The target is a putative PadR-like family transcriptional regulator from Actinomycetes: MPKAMREPTFWILTALAGGTQHGYGVIQQVSHLTGGQVTLLAGTLYAALDRLAVEGLVEIDREEVVDGRTRRYYRLSSGGRAALTDETERLQRNAKTARQQLYGPSTAPAREGLNPA

The starting antibody Fv, with VH and VL each numbered sequentially: VH: EVQLQESGPSLVKPSQTLSLTCSVTGDSIHGDEVSWIRKFPGNKLEYMGYIEHDGSAIYHPSLKSRISITRDTSKNQHYLQLSSVTTEDTATYYCANLLLEYWGEGTLVTVSA VL: DIVLTQSPATLSVTPGDSVSLSCRASQSVDSLLHWYQQKSHESPRLLIKYTSYSVSGIPSRFSGSGSGTDFTLSINSVETEDFGMYFCQQSDTSILTFGGGTKLEIK

In silico complex, binder last:
């Protein structure tokens, strides 16, 4: 069984699936996508981006000089898109299983008698 | 490429505060994060902590009561202070970038009466 | 804390030998294990990051392998400039830890 993806990795890849971003843009996009539930520290983000680039899940798209400092833009690689797709399917399967235990018509008659209120 | 250089006194007396500066030059693509590491006699390396982009710091738990890592972003300098030193704090002190790919030259600090 | 145990503590070899240095972690660090070389009077030099990724400019005779808790640095055909200390380091936790080192020395 493939390992579950770490939560910061999942959100970084998800943010990049929406388009090429520089590091601060990824932080902003993750916060937006999660309604503020996930806020990445810059050190955590840049360490993760370095690792993901080595693993081939993200790519450096370009570098630009902005206000005298180099800004690096990242994009999701084809391998990163595949990994995110696989994790999304894993999460959907887990959620389906959990719902079947919570709400299914199985052998627990009292549970089947619950009506939404 | 980034370059780091430690500076400070090479001799500190017990009970005093060890104070070191790390000067950073070159292109720092991934922010202003600097880590401090020390190497004891006998080749043991200890990660001391780092300062985050927002100015907050992460410290090794054994040092938390005595350590302060700060920075002055206008000077591209980072500072290490270690209070109440003993001879067991004798070590070569390094600063390094976030990914520990670029290290300063190190500075030996001896704590002796 | 994640404890990294390196073995052997000292490895005596003749130039031209091929060697393997071991690093064992007290718990899984996935692939977040890195290798450094440190020669006398020098700063540590990153050789391998993320288990097996060779840093630019590192001779191809250095390679890394392993996963989880067991990691190996291999040096094919040791050269005289390779003698010195070798450290593993993990980055799976915010407080990084280093192994105790392996001294590679001439027989």
């Amino acid at each position: 069984m493939p390992k579950a993806m770490r939560e910061p990795t999942f959100w970084i890849l998800t943010a990049l699936a929406g388009g090429t971003q520089h590091g601060y843009g990824v932080i902003q996009q993750v916060s937006h996508l999660t309604g503020g539930q996930v806020t990445l520290l810059a050190g955590t983000l840049y360490a993760a981006l370095d690792r993901l680039a080595v693993e081939g899940l993200v790519e450096i798209d370009r570098e630009e000089v902005v206000d005298g400092r180099t800004r690096r833009y990242y994009r999701l690689s084809s391998g990163g898109r595949a990994a995110l797709t696989d994790e999304t399917e894993r999460l959907q399967r887990n959620a389906k299983t959990a719902r079947q235990q919570l709400y299914g018509p199985s052998t627990a008659p009292a549970r089947e008698g619950l009506n939404p209120a | 490429e980034v370059q780091l250089q430690e500076s400070g006194p090479s001799l500190v007396k017990p009970s005093q505060t060890l104070s070191l500066t790390c000067s950073v030059t070159g292109d720092s693509i991934h922010g202003d994060e600097v880590s401090w590491i020390r190497k004891f006699p006998g080749n043991k390396l200890e990660y001391m902590g780092y300062i985050e982009h927002d100015g907050s710091a992460i410290y090794h738990p054994s040092l938390k009561s005595r350590i302060s890592i700060t920075r002055d972003t206008s000077k591209n300098q980072h500072y290490l202070q270690l209070s109440s030193v003993t001879t067991e704090d004798t070590a070569t002190y390094y600063c390094a970038n976030l990914l520990l790919e670029y290290w300063g030259e190190g500075t030996l600090v001896t704590v002796s009466a | 804390d994640i404890v990294l145990t390196q073995s052997p503590a000292t490895l005596s070899v003749t130039p031209g030998d091929s060697v393997s240095l071991s690093c064992r972690a007290s718990q899984s660090v996935d692939s977040l294990l890195h290798w450094y070389q440190q020669k006398s009077h020098e700063s540590p030099r990153l050789l391998i990051k993320y288990t097996s990724y060779s840093v630019s400019g590192i001779p191809s005779r250095f390679s890394g392998s392993g996963s989880g808790t067991d990691f190996t640095l291999s040096i094919n055909s040791v050269e005289t400039e390779d003698f010195g200390m070798y450290f593993c380091q993990q980055s799976d936790t915010s407080i990084l830890t280093f192994g105790g080192g392996t001294k590679l020395e001439i027989k």

None of these binders has been made or tested, so every structure and every effect on binding is a prediction.

What happens when VH H53D, in CDR-H2, is combined with VL D92E, in CDR-L3? The modelled interaction gets stronger. The histidine has no lasting contact, whereas the aspartate rests against target Y24 and hydrogen-bonds to it. At VL 92, the longer glutamate keeps the salt bridge to target R6. Either the new contact or the extra reach could be helping. Both changes carry forward into the baseline, the best design so far, against which each new variant is judged.

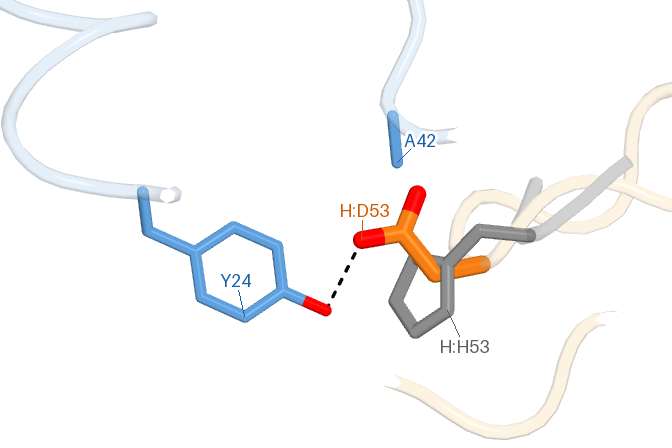
VH H53D beside target Y24 and A42, with the old side chain in gray, the new one in orange and target residues in blue. The close-ups each come from a single predicted structure, whose polar contacts are dashed; the text goes by what most predictions agree on, which may be fewer bonds.

What does VH E52L do on its own? It is predicted to destabilize the complex greatly. This CDR-H2 glutamate lies against target L41 and A42 and hydrogen-bonds to the backbone of A42 and G43. With leucine, the binder can no longer be placed reliably. Leucine has similar bulk but no polar tip, which suggests that the hydrogen bonds are what matter. The glutamate stays.

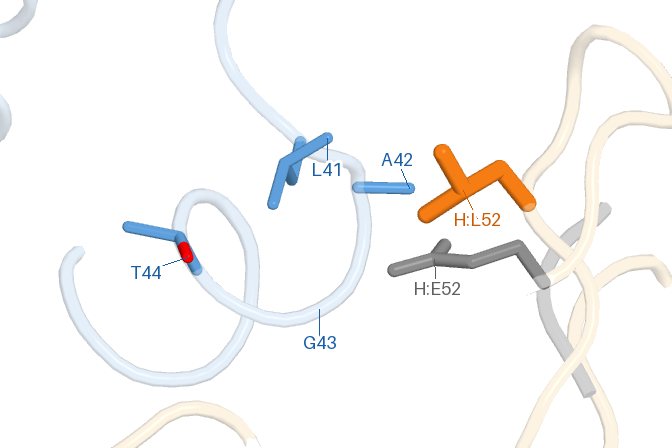
VH E52L with target L41, A42, G43 and T44.

How does the binder fare with VH Y50A and VL Y50L? It is expected to be a much weaker binder, so both changes are dropped. VH Y50, in CDR-H2, only grazes target G43. VL Y50, in CDR-L2, lies across target helix residues D50, R51 and V54, hydrogen-bonding to D50 and the backbone of R51. The variant has no dependable bound structure, but those old contacts make the VL change the likelier cause.

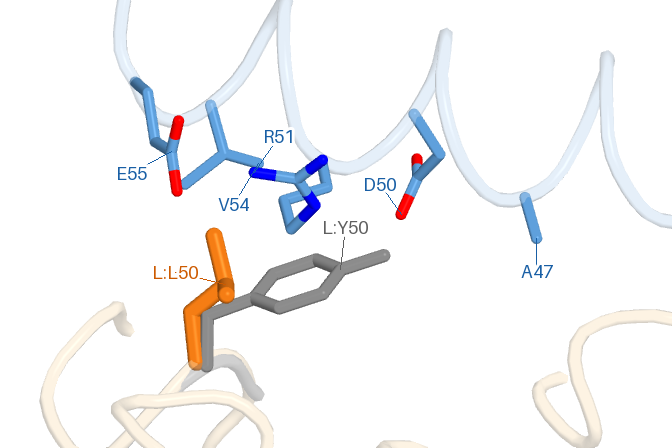
VL Y50L laid onto the baseline pose, near target D50, R51 and V54.

What about VH D53E together with VL Y50R? The modelled interaction gets far weaker, and the baseline stands. Glutamate lengthens the side chain that meets target Y24. Arginine could in principle pair with target D50, but it gives up the aromatic ring and brings positive charge near target R51. The variant's placement is uncertain, so these remain possible reasons.

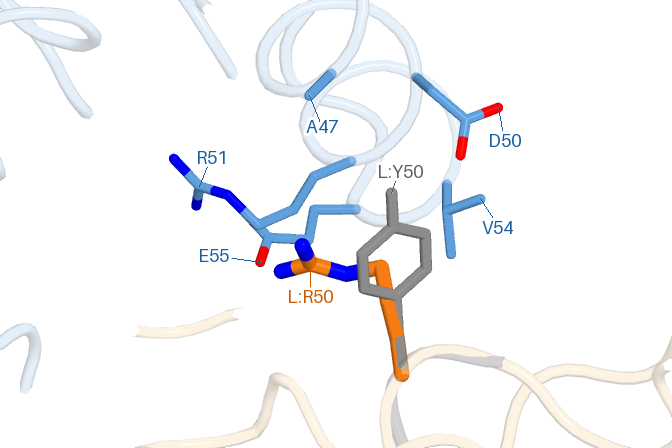
VL Y50R superimposed on the baseline pose, with target D50, R51, V54 and E55.

What follows from VH S28F and VH G31R, both in CDR-H1? The pair is predicted to stabilize the complex and joins the baseline. Their own contacts do not explain why: the serine brushes target R69 while the phenylalanine finds no steady partner, and the arginine replaces an uninvolved glycine with a like charge near R69. Elsewhere, however, VH I29 gains contact with target Y46, VH H30 with target A42, and VH E52 with target G43. The loops may be settling differently, though neither change can be credited alone.

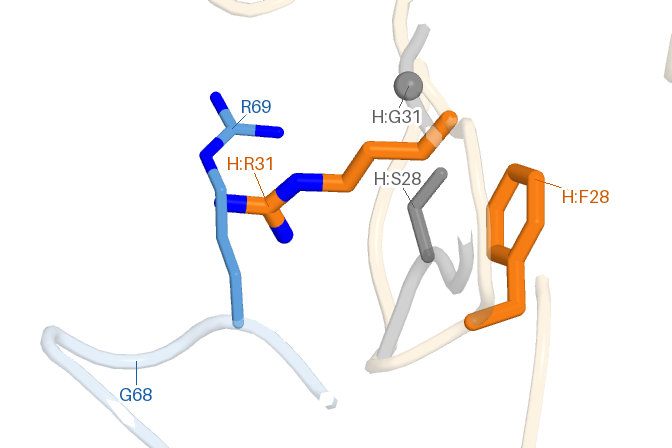
VH G31R and VH S28F near target G68 and R69, with the old binder laid onto the new pose.

Where do VH E52G and VL E92Q lead? They give what is expected to be a much weaker binder, and neither is kept. In the current baseline, VH E52 hydrogen-bonds to target G43 and T44, and glycine removes its side chain entirely. Glutamine at VL 92 removes the charge that pairs with target R6. No trustworthy binding arrangement emerges, and both losses may contribute.

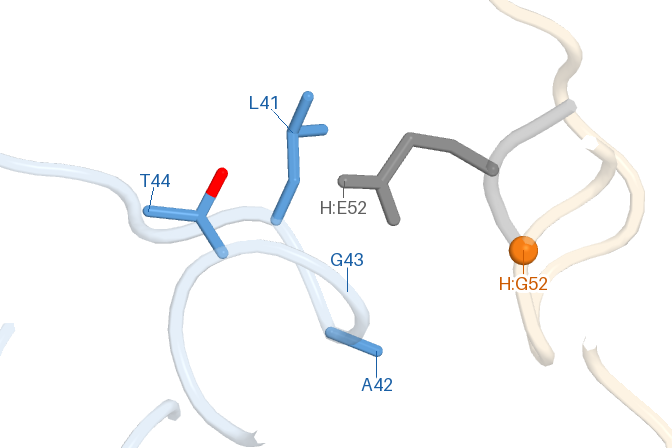
VH E52G beside target L41 through T44.

What is the effect of VL Y50F with VL E92G? This variant is predicted to destabilize the complex severely and is set aside. Phenylalanine keeps the ring but lacks the hydroxyl suited to bonding with target D50, while glycine cannot form the salt bridge to target R6. The binder's position becomes unclear, and the hydroxyl's share of the loss cannot be separated out.

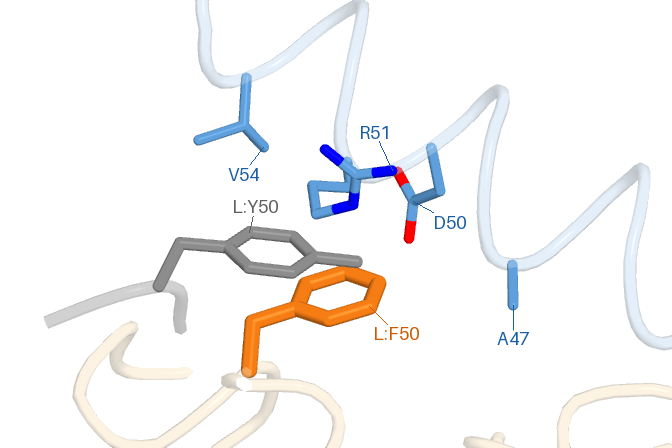
VL Y50F with target A47, D50, R51 and V54.

And if the changes are VH D32G and VL E92Q? The modelled interaction gets much weaker, so the baseline keeps both acids. VH D32, in CDR-H1, forms a salt bridge with target R69, which the glycine hardly reaches. The glutamine still hydrogen-bonds to target R6, but without the charge pairing. The contacts that VH I29, H30 and E52 recently gained also disappear. The target's arginines appear to favor negative partners, although the two changes may not matter equally.

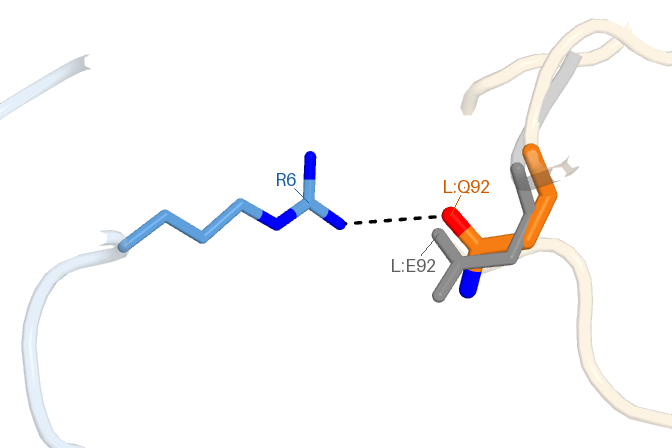
VL E92Q next to target R6.

How do VH N97I, in CDR-H3, and VL L32Q, in CDR-L1, play out? They are predicted to destabilize the complex heavily and are discarded. VH N97 only skims target Y46, while VL L32 leans on target R51. An arginine's hydrocarbon stem can suit a leucine better than a polar glutamine, and a branched isoleucine might disturb CDR-H3. Without a reliable structure for the variant, neither idea is confirmed.

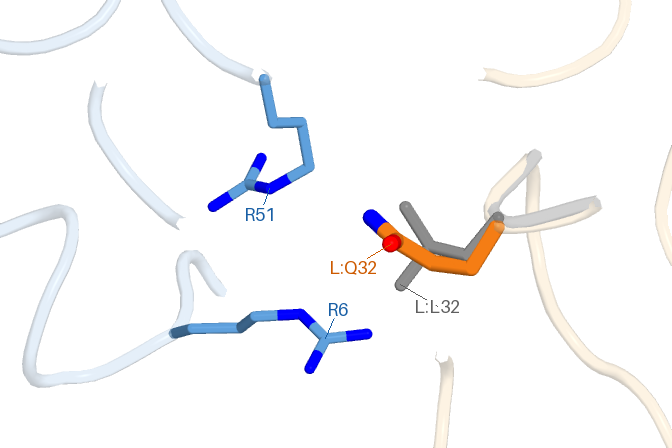
VL L32Q overlaid on the baseline pose, with target R6 and R51.

What comes of pairing VH I29L with VL Y50F? The result is expected to be a far weaker binder, leaving the baseline as it is. VH I29 nestles against target Y46, T70 and R72, and leucine branches at a different point. The variant cannot be positioned with confidence. Phenylalanine at VL 50 has now fared poorly with different partners, which points toward the tyrosine hydroxyl without isolating it.

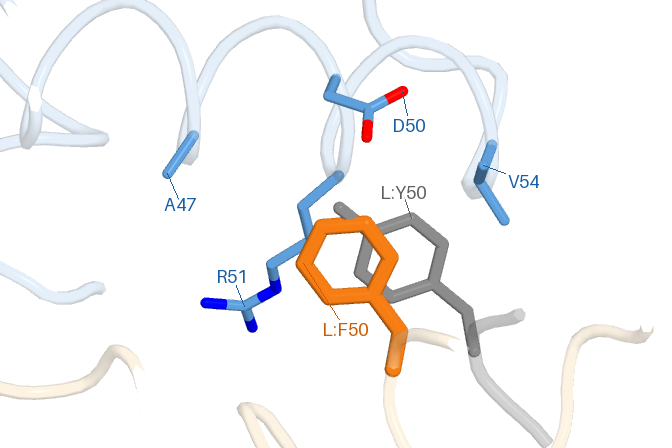
VL Y50F facing target A47, D50, R51 and V54.

What does VL Y50H do alone? The modelled interaction gets far weaker, and the tyrosine is retained. Histidine is aromatic and can hydrogen-bond, yet no convincing bound arrangement remains. Here the loss belongs to this position alone. The smaller ring probably cannot both cover target R51 and V54 and reach target D50.

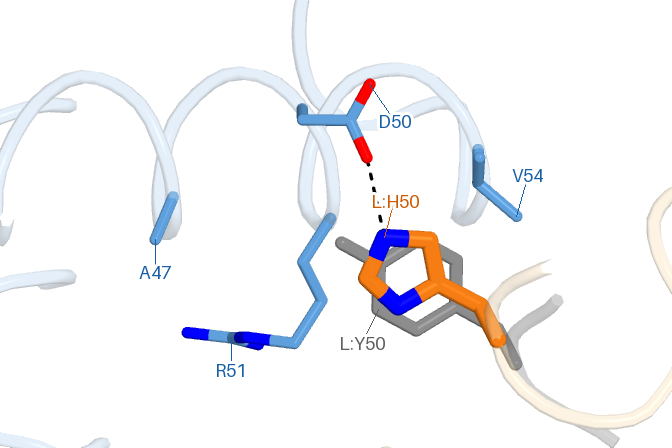
VL Y50H among target A47, D50, R51 and V54.

How about VH D27S with VL Y50W? Together they are predicted to destabilize the complex sharply, so neither goes forward. VH D27, in CDR-H1, hydrogen-bonds to target T70, including its backbone, and a shorter serine may not span that gap. Tryptophan offers more ring surface than tyrosine but puts its hydrogen-bond donor elsewhere. How this variant would sit on the target is unresolved.

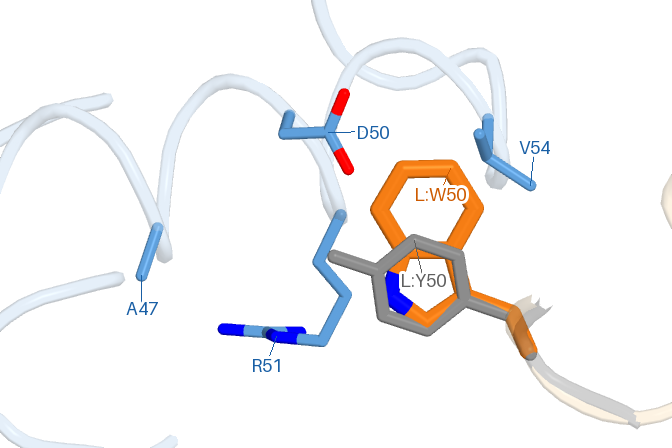
VL Y50W laid onto the baseline pose, beside target A47, D50, R51 and V54.

What if VH D32N accompanies VL Y50D? A much weaker binder is expected, and the baseline holds. Asparagine removes the charge that pairs with target R69. Aspartate at VL 50 loses the ring and would place an acid beside target D50. Lost attraction and added repulsion are both plausible, though the variant yields no firm structure in which to check them.

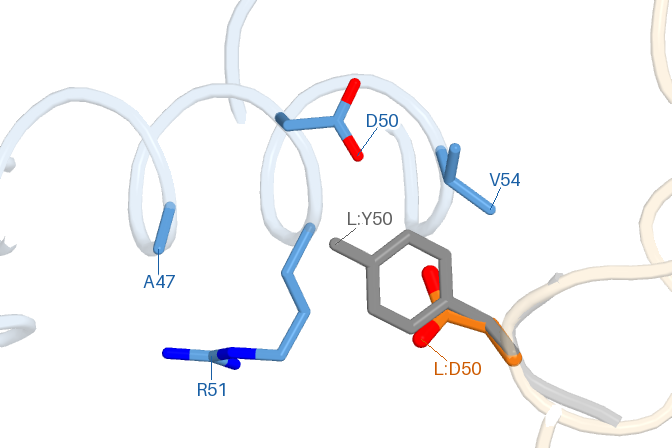
VL Y50D superimposed on the baseline pose, near target A47, D50, R51 and V54.

What do VH R31S and VL Y50R do together? The modelled interaction gets much weaker, and both are left behind. Serine removes the like charge near target R69, but any benefit is hidden in a variant with no settled binding position. Losing the tyrosine's hold on target D50, R51 and V54 is the likelier cause, so this says little about VH 31.

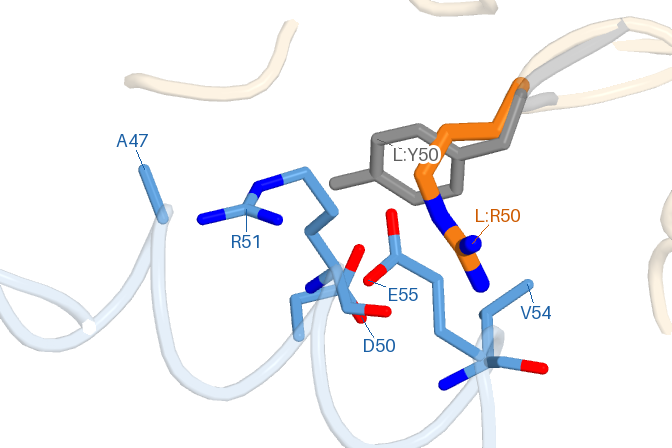
VL Y50R overlaid on the baseline pose, alongside target D50, R51, V54 and E55.

What happens with VH E33F, alone in CDR-H1? It is predicted to stabilize the complex and enters the baseline. The glutamate makes only glancing contact with target A42 and G43, whereas the phenylalanine fits against both and also reaches Y46. Alanine and glycine leave room on a helix surface and offer no countercharge, so a flat, nonpolar ring plausibly suits them better. Around it, VH E52 shifts its packing from target G43 to A42 and regains a backbone hydrogen bond there, and framework residue VH N76 bonds to target R69. VH I29 lets go of target Y46, and VH H30 of target A42.

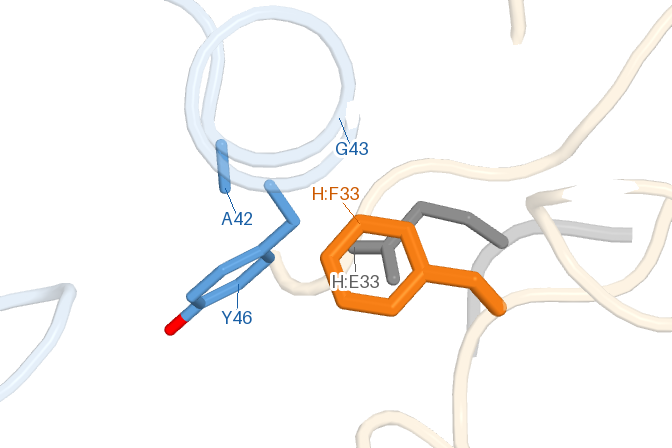
VH E33F with target A42, G43 and Y46.

How does a variant with VH E52Q and VH L99N compare? It is expected to be a weaker binder and is not adopted. Glutamine keeps the backbone hydrogen bonds to target A42 and G43 but loses the close fit against L41 and A42. In CDR-H3, the leucine rests on target A47 and D50, which the asparagine scarcely meets, and neighboring VH L98 loses target G43. The setback is milder than with leucine or glycine at VH 52, perhaps because the hydrogen bonds survive.

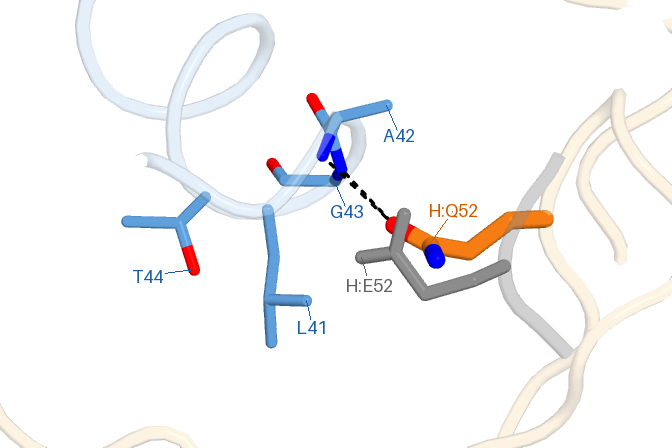
VH E52Q near target L41, A42, G43 and T44.

What results from VL S31W, in CDR-L1, with VL E92Y? The modelled interaction gets weaker, so the baseline is unchanged. The serine hydrogen-bonds to target R51, while the tryptophan instead touches and bonds to target E55. The tyrosine trades the salt bridge with target R6 for a faint contact, and VL D30 loses its salt bridge to target R51. The new contact apparently does not repay the lost charge pairs.

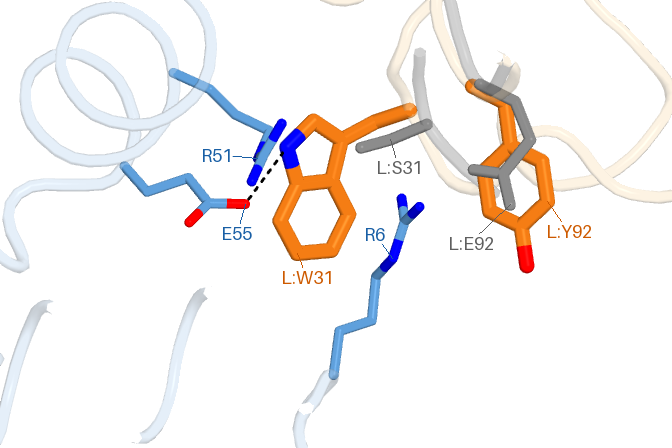
VL S31W and VL E92Y with target R6, R51 and E55.

The best design overall carries VH S28F, G31R, E33F and H53D with VL D92E. It is expected to be a much stronger binder than the start, although its interface is predicted with only moderate confidence.

Its sequence is: VH: EVQLQESGPSLVKPSQTLSLTCSVTGDFIHRDFVSWIRKFPGNKLEYMGYIEDDGSAIYHPSLKSRISITRDTSKNQHYLQLSSVTTEDTATYYCANLLLEYWGEGTLVTVSA VL: DIVLTQSPATLSVTPGDSVSLSCRASQSVDSLLHWYQQKSHESPRLLIKYTSYSVSGIPSRFSGSGSGTDFTLSINSVETEDFGMYFCQQSETSILTFGGGTKLEIK

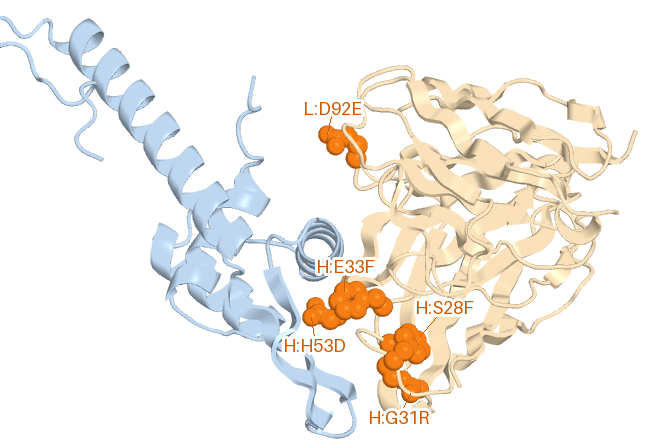
The whole final complex, with the target in pale blue, the binder in pale orange and side chains that differ from the start as orange spheres.

What, then, does this target want from a binder? The predictions favor tyrosine at VL 50, covering target D50, R51 and V54 while hydrogen-bonding to D50. Along the same helix, they favor nonpolar side chains: phenylalanine at VH 33 against target A42, G43 and Y46 and, on the less direct evidence of paired changes, leucine at VH 99 and VL 32. VH 52 does best as a glutamate that bonds to the target backbone around A42 and G43.

Around this core, the predictions favor acids facing the target's basic residues: VH D32 with R69, VL E92 with R6, and VL D30 with K3 and R51. VH D27 and I29 hold the target strand from T70 to R72. VH F28, R31 and D53 are less certain lessons, since each arrives with another change and the contact with target Y24 is absent from the final interface. The changes to avoid are replacing VL Y50, even with another aromatic residue, stripping the polar tip from VH 52, and removing the charges that meet target R6 and R69.